The starting design was a 71-residue minibinder aimed at bacterial acetylglutamate kinase, an enzyme of arginine biosynthesis.

Target sequence: MKKDILVIKLGGQFLLNSSWINSFMNSLSSLLEKEHSVIIVHGGGPQADSMQNKLSIPIKKINGRRTTDKETLMVVKMIYKGIINTELVAEAIKHKIQAIGLSGIDANLAQVSKRPTKKVINQKTGKTESVDFGYVGDITKINKDILVYLLEKNYVPIIACLGVDGSGQIYNINADSLATAIACQIKASKLIFITDVNGIQKTKDSPQYFHRLTLKQAKEMIIQKKITDGMIPKIENVETAIKNGIESVQIVGALDRESKWSDAFTNQSYGTVIYGGEYE
Starting design: MFKSFLEYAIKKGYEEEAKEFIEKAKENGIDDDDVTINEFGLQIVDLVFSNGYKDYYSQFLLFLDWVKENQ

Backbone model:
């Protein structure tokens, strides 16, 4: 019998707080006992930024998207896979979770091609620029077989957001896109983005957020400029997931105790849950 | 509505970028006749999401600014 598969993307700010990680890992044990399977995906943007500053390697972002030269790629490899992934696996082991650390490179899990040079309007300067993103990859294929094998053996894969092309070139890839692509390929029942925000806010500056939205409602909020910036590409990922048969996508902030995580995962009680339904 | 958006984009200095975006929209069958600005906007959101937000990011944001000014 096929278990329900959850794909959980951990945001960079979440990864800075050991208390949040501890409560999260305690909750995963409960999910695994209830015959759920879990895949964790993560990046580490804030941690990479900090290391680039220490090494005097310039941080270059266009419209919030990191360009990745050779020195930056070295930092991303060291921080995402070498430090963050390793520490997450160790924390999971502390909680008796059978975790295995991977990146999208391992077993050719995430095949990519180099993102092509694009003309963009730089929102800070207002000028059109031709941008070479460097070693930034676009996902062309997810090879799920290693994940299926590991899940069948009750492992929890923890996946750093790197990818590889046919020549062996390593690329930085967007963690939200990787989580979405994995969720689609593995036919996950749920995709969960753990983010810096608690949910999609009802109004600007309101502590209140929507608990449930249809995909159509979320798109309408984009037009109304109630959803802006980095949340727009998250909604694009939500649409991709839903169109590929994922029941719902949850956007949730950091929760400060195990019981809240358990409730969030089993009852979707926190954050904003977006699902497909009647477009009305 | 395409004409109004193009005029807006020209004033902002993005004529070439807007023409490319409009051409893509028309190639995908987007109709600017007999629709409200919200209905037109939803068609554009669907286009952008179907073809990759990152490929149209800048033009889409310019479009959203135009929609806000014409609601």
């Amino acid at each position: 019998m096929k278990k329900d598969i959850l794909v959980i993307k951990l945001g960079g700010q979440f990864l800075l707080n050991s208390s949040w990680i501890n409560s999260f890992m305690n909750s995963l044990s409960s999910l695994l006992e209830k015959e759920h399977s879990v895949i964790i995906v993560h990046g580490g943007g804030p941690q990479a930024d900090s290391m680039q500053n220490k090494l005097s390697i310039p941080i270059k972002k266009i419209n919030g998207r990191r360009t990745t030269d050779k020195e930056t790629l070295m930092v991303v490899k060291m921080i995402y896979k070498g430090i963050i992934n390793t520490e997450l696996v160790a924390e999971a082991i502390k909680h008796k979770i059978q975790a295995i650390g991977l990146s999208g490179i391992d077993a050719n899990l995430a095949q990519v091609s180099k993102r092509p040079t694009k003309k963009v309007i730089n929102q800070k300067t207002g000028k059109t620029e031709s941008v070479d993103f460097g070693y930034v990859g676009d996902i062309t294929k997810i090879n799920k077989d290693i994940l299926v094998y590991l899940l069948e053996k009750n492992y929890v894969p923890i996946i750093a957001c790197l990818g590889v092309d046919g020549s062996g070139q390593i690329y930085n890839i967007n963690a939200d896109s990787l989580a979405t692509a994995i969720a689609c390929q593995i036919k996950a029942s749920k995709l969960i983005f753990i983010t810096d925000v608690n949910g999609i806010q009802k109004t600007k500056d309101s502590p209140q957020y929507f608990h449930r939205l249809t995909l159509k409602q979320a798109k309408e909020m984009i037009i109304q400029k109630k959803i802006t910036d980095g949340m727009i590409p998250k909604i694009e990922n939500v649409e991709t997931a839903i169109k590929n048969g994922i029941e719902s996508v949850q956007i949730v902030g950091a929760l400060d105790r195990e019981s809240k995580w358990s409730d969030a995962f089993t009852n979707q009680s926190y954050g904003t849950v977006i699902y497909g339904g009647e477009y009305e | 509505m395409f004409k109004s958006f193009l005029e807006y984009a020209i004033k902002k200095g993005y004529e070439e970028e807007a023409k490319e975006f409009i051409e893509k929209a028309k190639e995908n069958g987007i109709d600017d006749d007999d629709v409200t600005i919200n209905e037109f906007g939803l068609q554009i959101v669907d286009l952008v999401f179907s073809n990759g937000y990152k490929d149209y990011y800048s033009q889409f944001l310019l479009f959203l600014d135009w929609v806000k000014e014409n609601q």

It sat on the target mainly through its third and fourth helices. On helix 3, L42, V45 and F49 lay against a target patch containing K219, I222 and I223, and D46 formed a salt bridge with target K219. On helix 4, Y53 lay against target I232, P233 and E236, D55 paired with target K118, S58 met target V120 and I121, and D65 paired with target K225. Y14, in a loop, and E17, on helix 2, reached target residues G126 and T128.

Structures and changes in binding alike were computed, not measured at the bench. Each candidate was compared with the template, the best design so far, and replaced it only if predicted to bind better. Substitutions are always in the binder.

The first candidate carried Y14→R + L42→K + D46→W. Y14 had packed on target I121 and G126 and hydrogen-bonded to the backbone of G126; L42 had covered target K219, E220 and I223; D46 had held its salt bridge with K219. The interface with the target after these substitutions was predicted to be much less stable, and the template stayed. The model gave no reliable placement for the new side chains. A likely factor is charge: K42 would bring a positive group towards target K219 just as the negative D46 was lost.

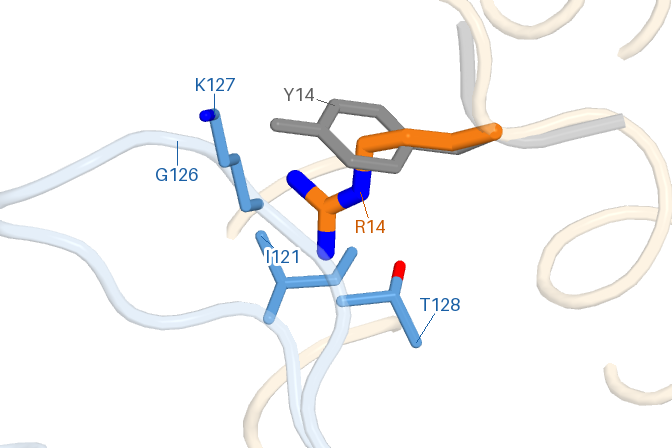
Y14→R laid onto the earlier pose, with the old side chain in gray, the new one in orange and target residues I121, G126, K127 and T128 in blue. In every panel, a dashed line is a polar contact in that particular model; only those that persist from model to model count as bonds in the text.

Next came F49→K + Y53→L + L61→E. F49 had packed on target K219, I222, I232, I235, E236 and E239. Y53 had packed on target I232, P233 and E236, with its backbone hydrogen-bonded to E236, and L61 had rested on target Q123. Following these substitutions, predicted binding to the target was greatly reduced, so the template was kept. No dependable contacts could be read from the model. The loss of two aromatic rings from a largely greasy patch probably mattered.

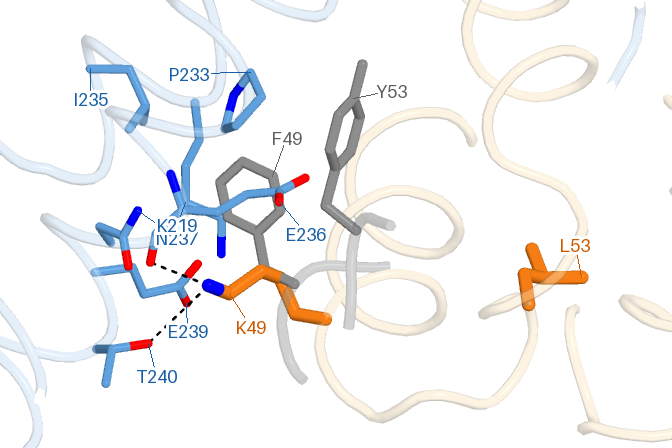
F49→K and Y53→L beside target residues K219, P233, I235, E236, N237, E239 and T240.

Another candidate combined L42→I + Y53→A + Y57→W. L42 and Y53 had the contacts already described, while Y57 had packed on target N63. For predicted binding to the target, this set was strongly detrimental, and the template did not change. The new contacts remained unresolved. Since L42→I is a mild change, the loss of the Y53 ring may have weighed more, but the substitutions were not separated.

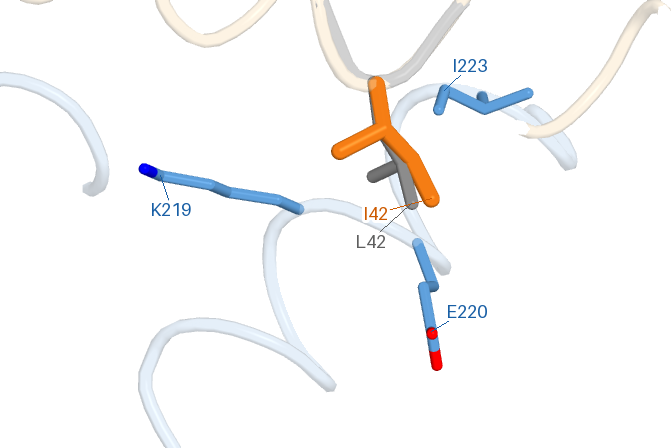
L42→I laid onto the earlier pose, beside target residues K219, E220 and I223.

The following candidate had L42→W + S50→R + D55→E. L42 had packed on target K219, E220 and I223, S50 had no steady target contact, and D55 had formed a salt bridge with target K118. With these substitutions, the binder was predicted to hold the target far less firmly; the template stood. The pose was too uncertain to show where the new side chains went. D55→E keeps the negative charge, so charge loss cannot be the explanation; the added bulk of W42 and R50 may have been hard to place.

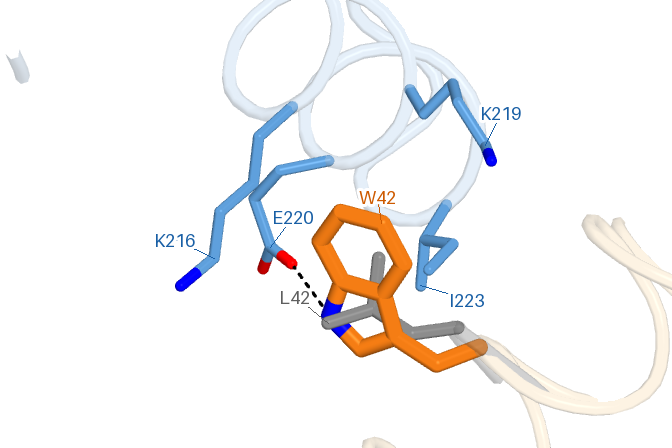
L42→W beside target residues K216, K219, E220 and I223.

E17→R + D46→A was next. E17 had packed on and hydrogen-bonded to target T128, and D46 had paired with target K219. The entry for this pair lists its predicted effect on binding as strongly unfavorable, leaving the template in place. The modelled contacts could not be trusted. Alanine cannot form the salt bridge that D46 made, which plausibly contributed.

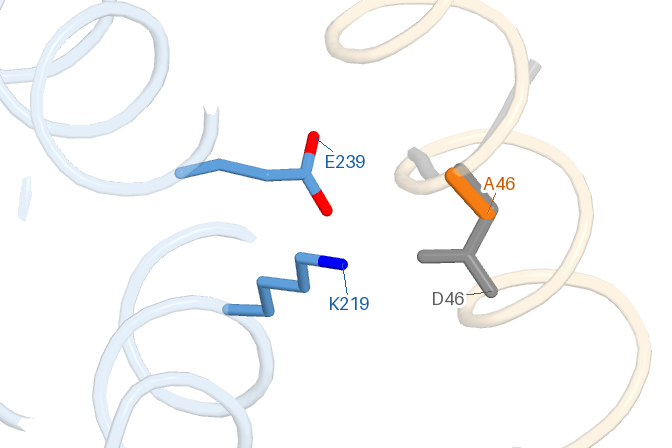
D46→A laid onto the earlier pose, beside target residues K219 and E239.

The next pair was Y14→G + F49→D. Y14 had met target I121 and G126, and F49 had filled the patch around target I222, I232 and I235. Y14→G + F49→D on the target: probable severe impairment, as predicted, with the template retained. The model offered no firm view of the new interface. D49 would swap a hydrophobic ring for a negative charge near target E236 and E239, a plausible source of repulsion.

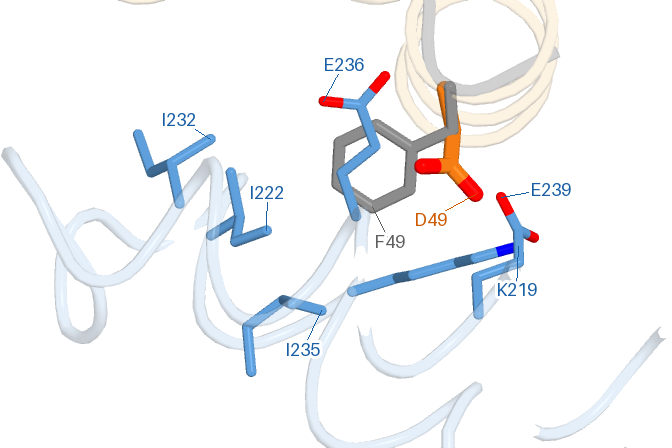
F49→D laid onto the earlier pose, beside target residues K219, I222, I232, I235, E236 and E239.

Y14→L + F49→N + Y57→R followed, altering the loop contact with target I121 and G126, the F49 patch, and the Y57 contact with target N63. The interface with the target after these substitutions was predicted to be far less stable, and the template was unchanged. Its new contacts could not be assigned with confidence. N49 is smaller and more polar than phenylalanine, and so probably a poor match for the target isoleucines.

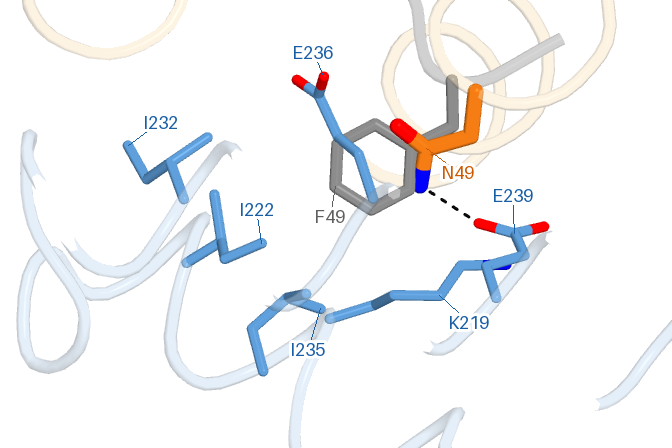
F49→N beside target residues K219, I222, I232, I235, E236 and E239.

The next candidate carried L42→F + F49→L + V67→A. L42 and F49 had both packed on target K219, with I223 also under L42, and V67 had made only slight contact with target I223. Following these substitutions, predicted binding to the target was greatly reduced; the template remained. How the variant would sit was left unclear. L49 is still hydrophobic, so the loss of aromatic surface is one possible cause.

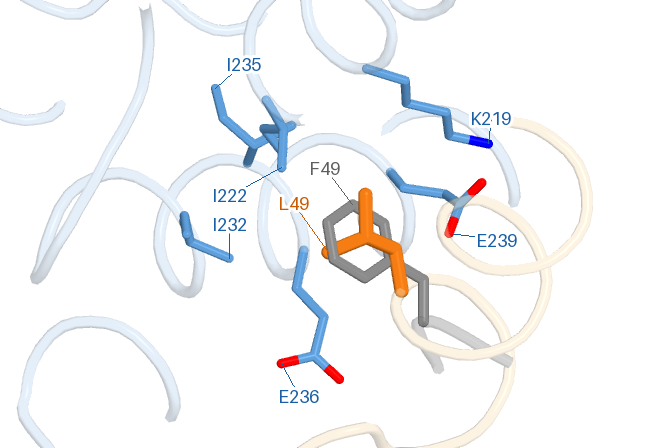
F49→L laid onto the earlier pose, beside target residues K219, I222, I232, I235, E236 and E239.

L42→P + D46→N + Y57→E came next. L42 had packed on target K219, E220 and I223, D46 had bridged to K219, and Y57 had touched target N63. For predicted binding to the target, the combination was highly detrimental, and the template was kept. No trustworthy contacts emerged. Proline is poorly tolerated within helices, so P42 may have disturbed helix 3 itself.

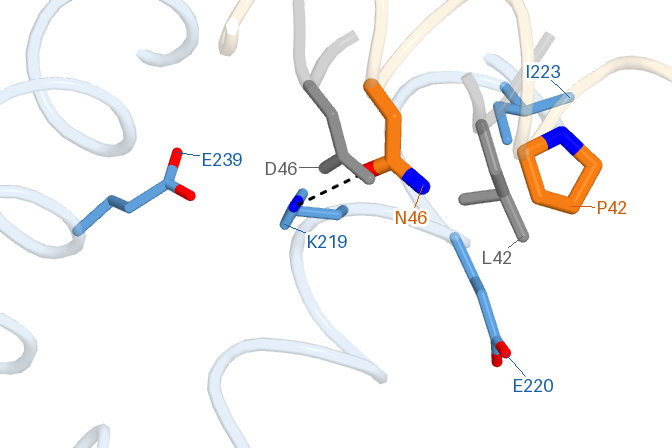
L42→P and D46→N beside target residues K219, E220, I223 and E239.

Then came E17→Q + G41→N + G52→Q. E17 had hydrogen-bonded to target T128, while G41 and G52 had lightly grazed target I223 and E236 respectively. With these substitutions, the binder was predicted to hold the target far less firmly, and the template held its place. The new arrangement was not resolved. Polar side chains where the glycines had none may have caused crowding.

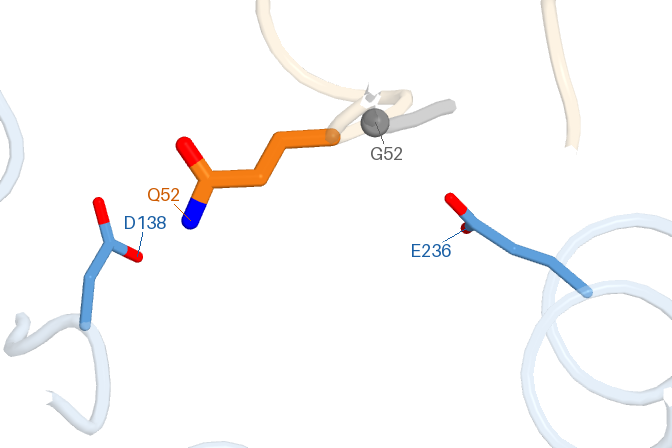
G52→Q laid onto the earlier pose, beside target residues D138 and E236.

The next set was G41→K + F49→L + S58→D. G41 had only grazed target I223, F49 had covered its broad patch, and S58 had packed on target V120 and I121 while hydrogen-bonding to the backbone of I121. The entry for this set lists its predicted effect on binding as strongly unfavorable, so the template carried on. Contacts were again too uncertain to interpret. D58 would place a charge beside two hydrophobic target residues, a likely mismatch.

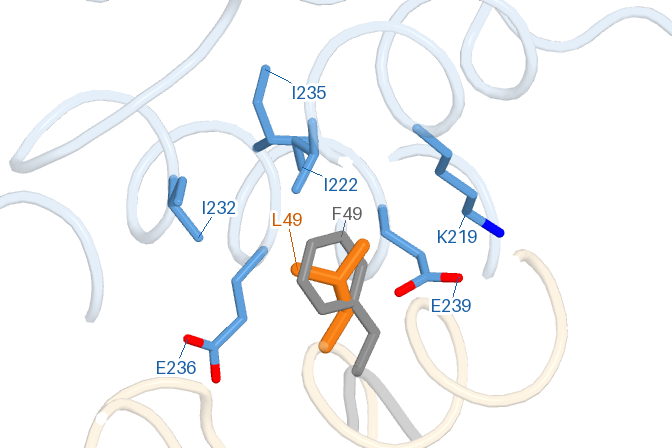
F49→L beside target residues K219, I222, I232, I235, E236 and E239.

L42→G + F49→W + L61→I affected the L42 contact with target K219, E220 and I223, the F49 patch, and the L61 contact with target Q123. This combination on the target: probable severe impairment by prediction, and no change of template. The side chains had no well-supported positions. G42 has no side chain to cover target I223, which may have cost more than W49 could offer.

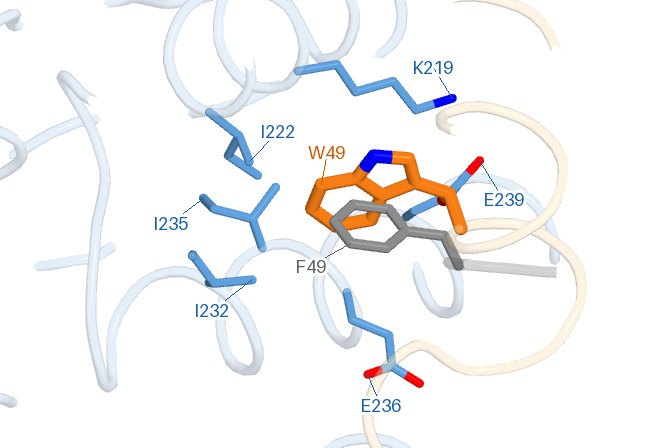
F49→W beside target residues K219, I222, I232, I235, E236 and E239.

V45→T + S58→F came next. V45 had packed on target K219 and I223; S58 had packed on target V120 and I121 and hydrogen-bonded to the backbone of I121. The interface with the target after this pair was predicted to be more stable, and both substitutions entered the template. T45 kept K219 but lost I223, while F58 packed on I121 without the hydrogen bond. E17 gained packing on I121 and K54 on target R65; Y14 lost its hydrogen bond to G126, and Y53 its packing on E236. The larger hydrophobic surface of F58 may have helped offset these losses.

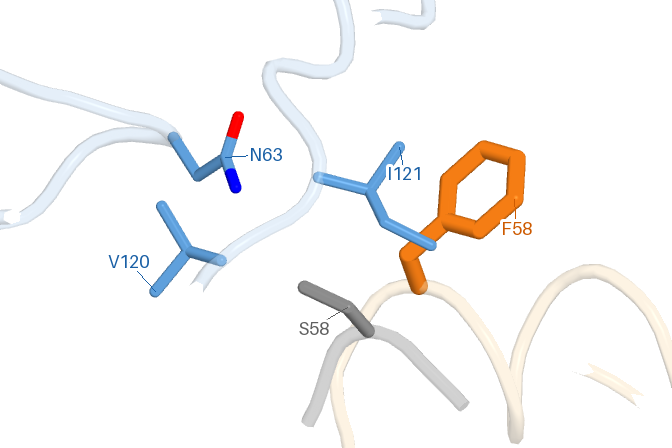
S58→F beside target residues N63, V120 and I121.

The next candidate had N38→Q + T45→V + L64→M, the second restoring the original valine. N38 had slightly touched target E220 and I223, T45 had packed on K219, and L64 had packed on target I222. Following these substitutions, predicted binding to the target was reduced, and the template kept N38, T45 and L64. Q38 packed on I223, V45 on K219 and I223, and M64 on I223 and K225. However, E17 lost its hydrogen bond to T128 and L42 its packing on I223, which may explain part of the decline.

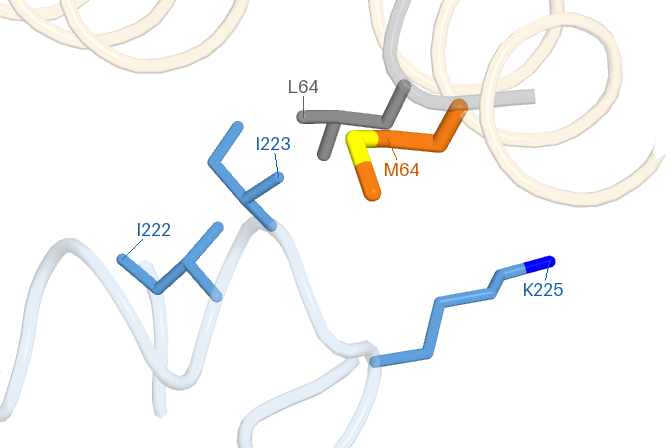
L64→M beside target residues I222, I223 and K225.

G41→A + K54→E + Q59→L followed. G41 had grazed target I223. K54 had packed on target R65 and R115, its backbone hydrogen-bonding to R65, and Q59 had no steady target contact. For predicted binding to the target, this set was beneficial, and all three substitutions joined the template. A41 packed on I223, L59 on I121, and E54 formed salt bridges with R65 and R115. Y14 regained its hydrogen bond to the G126 backbone, though K68 no longer packed on K225. The switch from positive to negative charge at 54, facing two arginines, is a likely contributor.

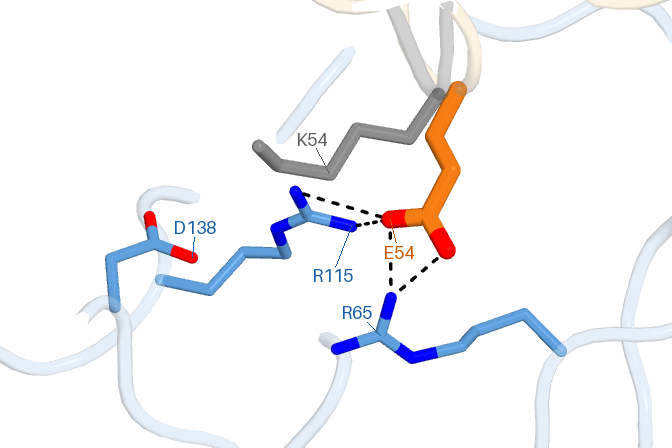
K54→E beside target residues R65, R115 and D138.

Another candidate carried N38→Q + F58→S + L64→M. N38 had brushed target I223, F58 had packed on target I121 and Q123, and L64 had packed on I222 and I223. With these substitutions, the binder was predicted to hold the target far less firmly, and the template was untouched. S58 recovered V120, I121 and the hydrogen bond to the I121 backbone, and Y53 regained E236; Q38 had no steady contact, and M64 kept only I222. These modest shifts do not account for so large a drop.

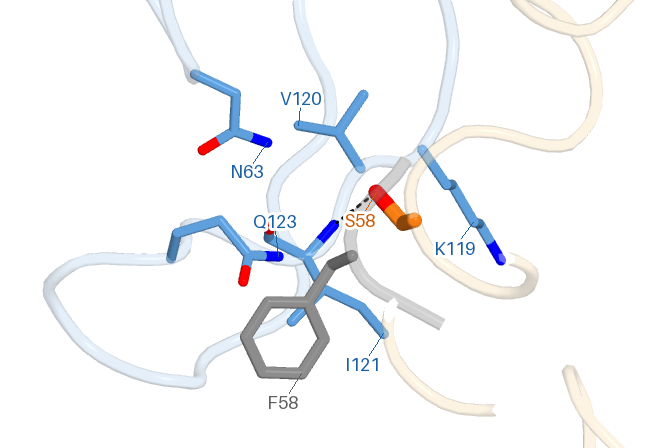
F58→S beside target residues N63, K119, V120, I121 and Q123.

The next set was Y14→H + N38→Q + F58→S. Y14 had packed on target I121 and G126 with a hydrogen bond to the G126 backbone, N38 had grazed I223, and F58 had packed on I121 and Q123. The entry for this set lists its predicted effect on binding as favorable, and all three substitutions were adopted. H14 packed on I121 and K127, kept the G126 hydrogen bond and added one to T128. S58 again met V120 and hydrogen-bonded to the I121 backbone, while Q38 still only grazed I223. Y57 gained a hydrogen bond to N63 and packing on R65, and L42 gained K216 but lost E220; E17 lost I121, and E54 lost its R115 salt bridge. The extra polar contacts may have outweighed those losses.

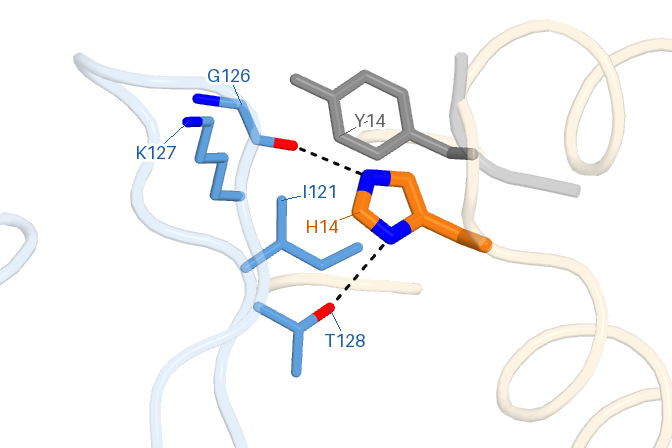
Y14→H beside target residues I121, G126, K127 and T128.

This last candidate was the best overall, predicted to bind far better than the starting design, with a confidently modelled interface. It differed from the start by Y14→H, N38→Q, G41→A, V45→T, K54→E and Q59→L, with S58 back to the original serine.

Final design: MFKSFLEYAIKKGHEEEAKEFIEKAKENGIDDDDVTIQEFALQITDLVFSNGYEDYYSLFLLFLDWVKENQ

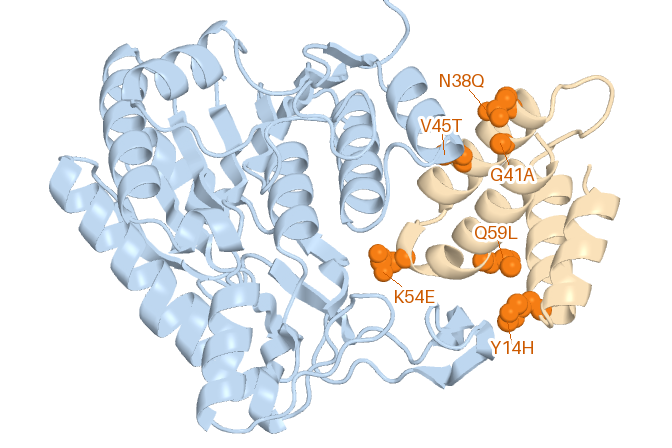
The whole final complex, with the target in pale blue, the binder in pale orange and the side chains that differ from the start as orange spheres.

The predictions favor a binder that sets helix 3 against target K219, I222 and I223, and helix 4 along target I232, P233, V120 and I121. Position 49 is best left as phenylalanine: lysine, aspartate, asparagine, leucine and tryptophan all appeared in much weaker candidates, though never alone. Leucine at 42 has similar support, since no candidate replacing it improved. Position 46 suits an acid facing K219, and 55 an aspartate facing K118; even glutamate at 55 came with a large predicted loss, in company. Y53 is also worth keeping for its packing on I232 and P233.

At position 54, glutamate suits the arginines R65 and R115 better than lysine on charge grounds, though it arrived with two other substitutions. Position 14 favors a side chain that can both pack and hydrogen-bond near G126 and T128, as tyrosine and histidine do. At 41, alanine was accommodated, whereas asparagine and lysine came only in failing sets. Threonine at 45 was carried in the best design. Position 58 is context-dependent: serine and phenylalanine each featured in improved candidates, while aspartate did not. L64→M appeared only in weaker candidates, but was never isolated.

What to avoid, then, is acid near target E236 and E239, added positive charge near K219, proline within helix 3, and loss of the hydrophobic side chains at 42 and 49.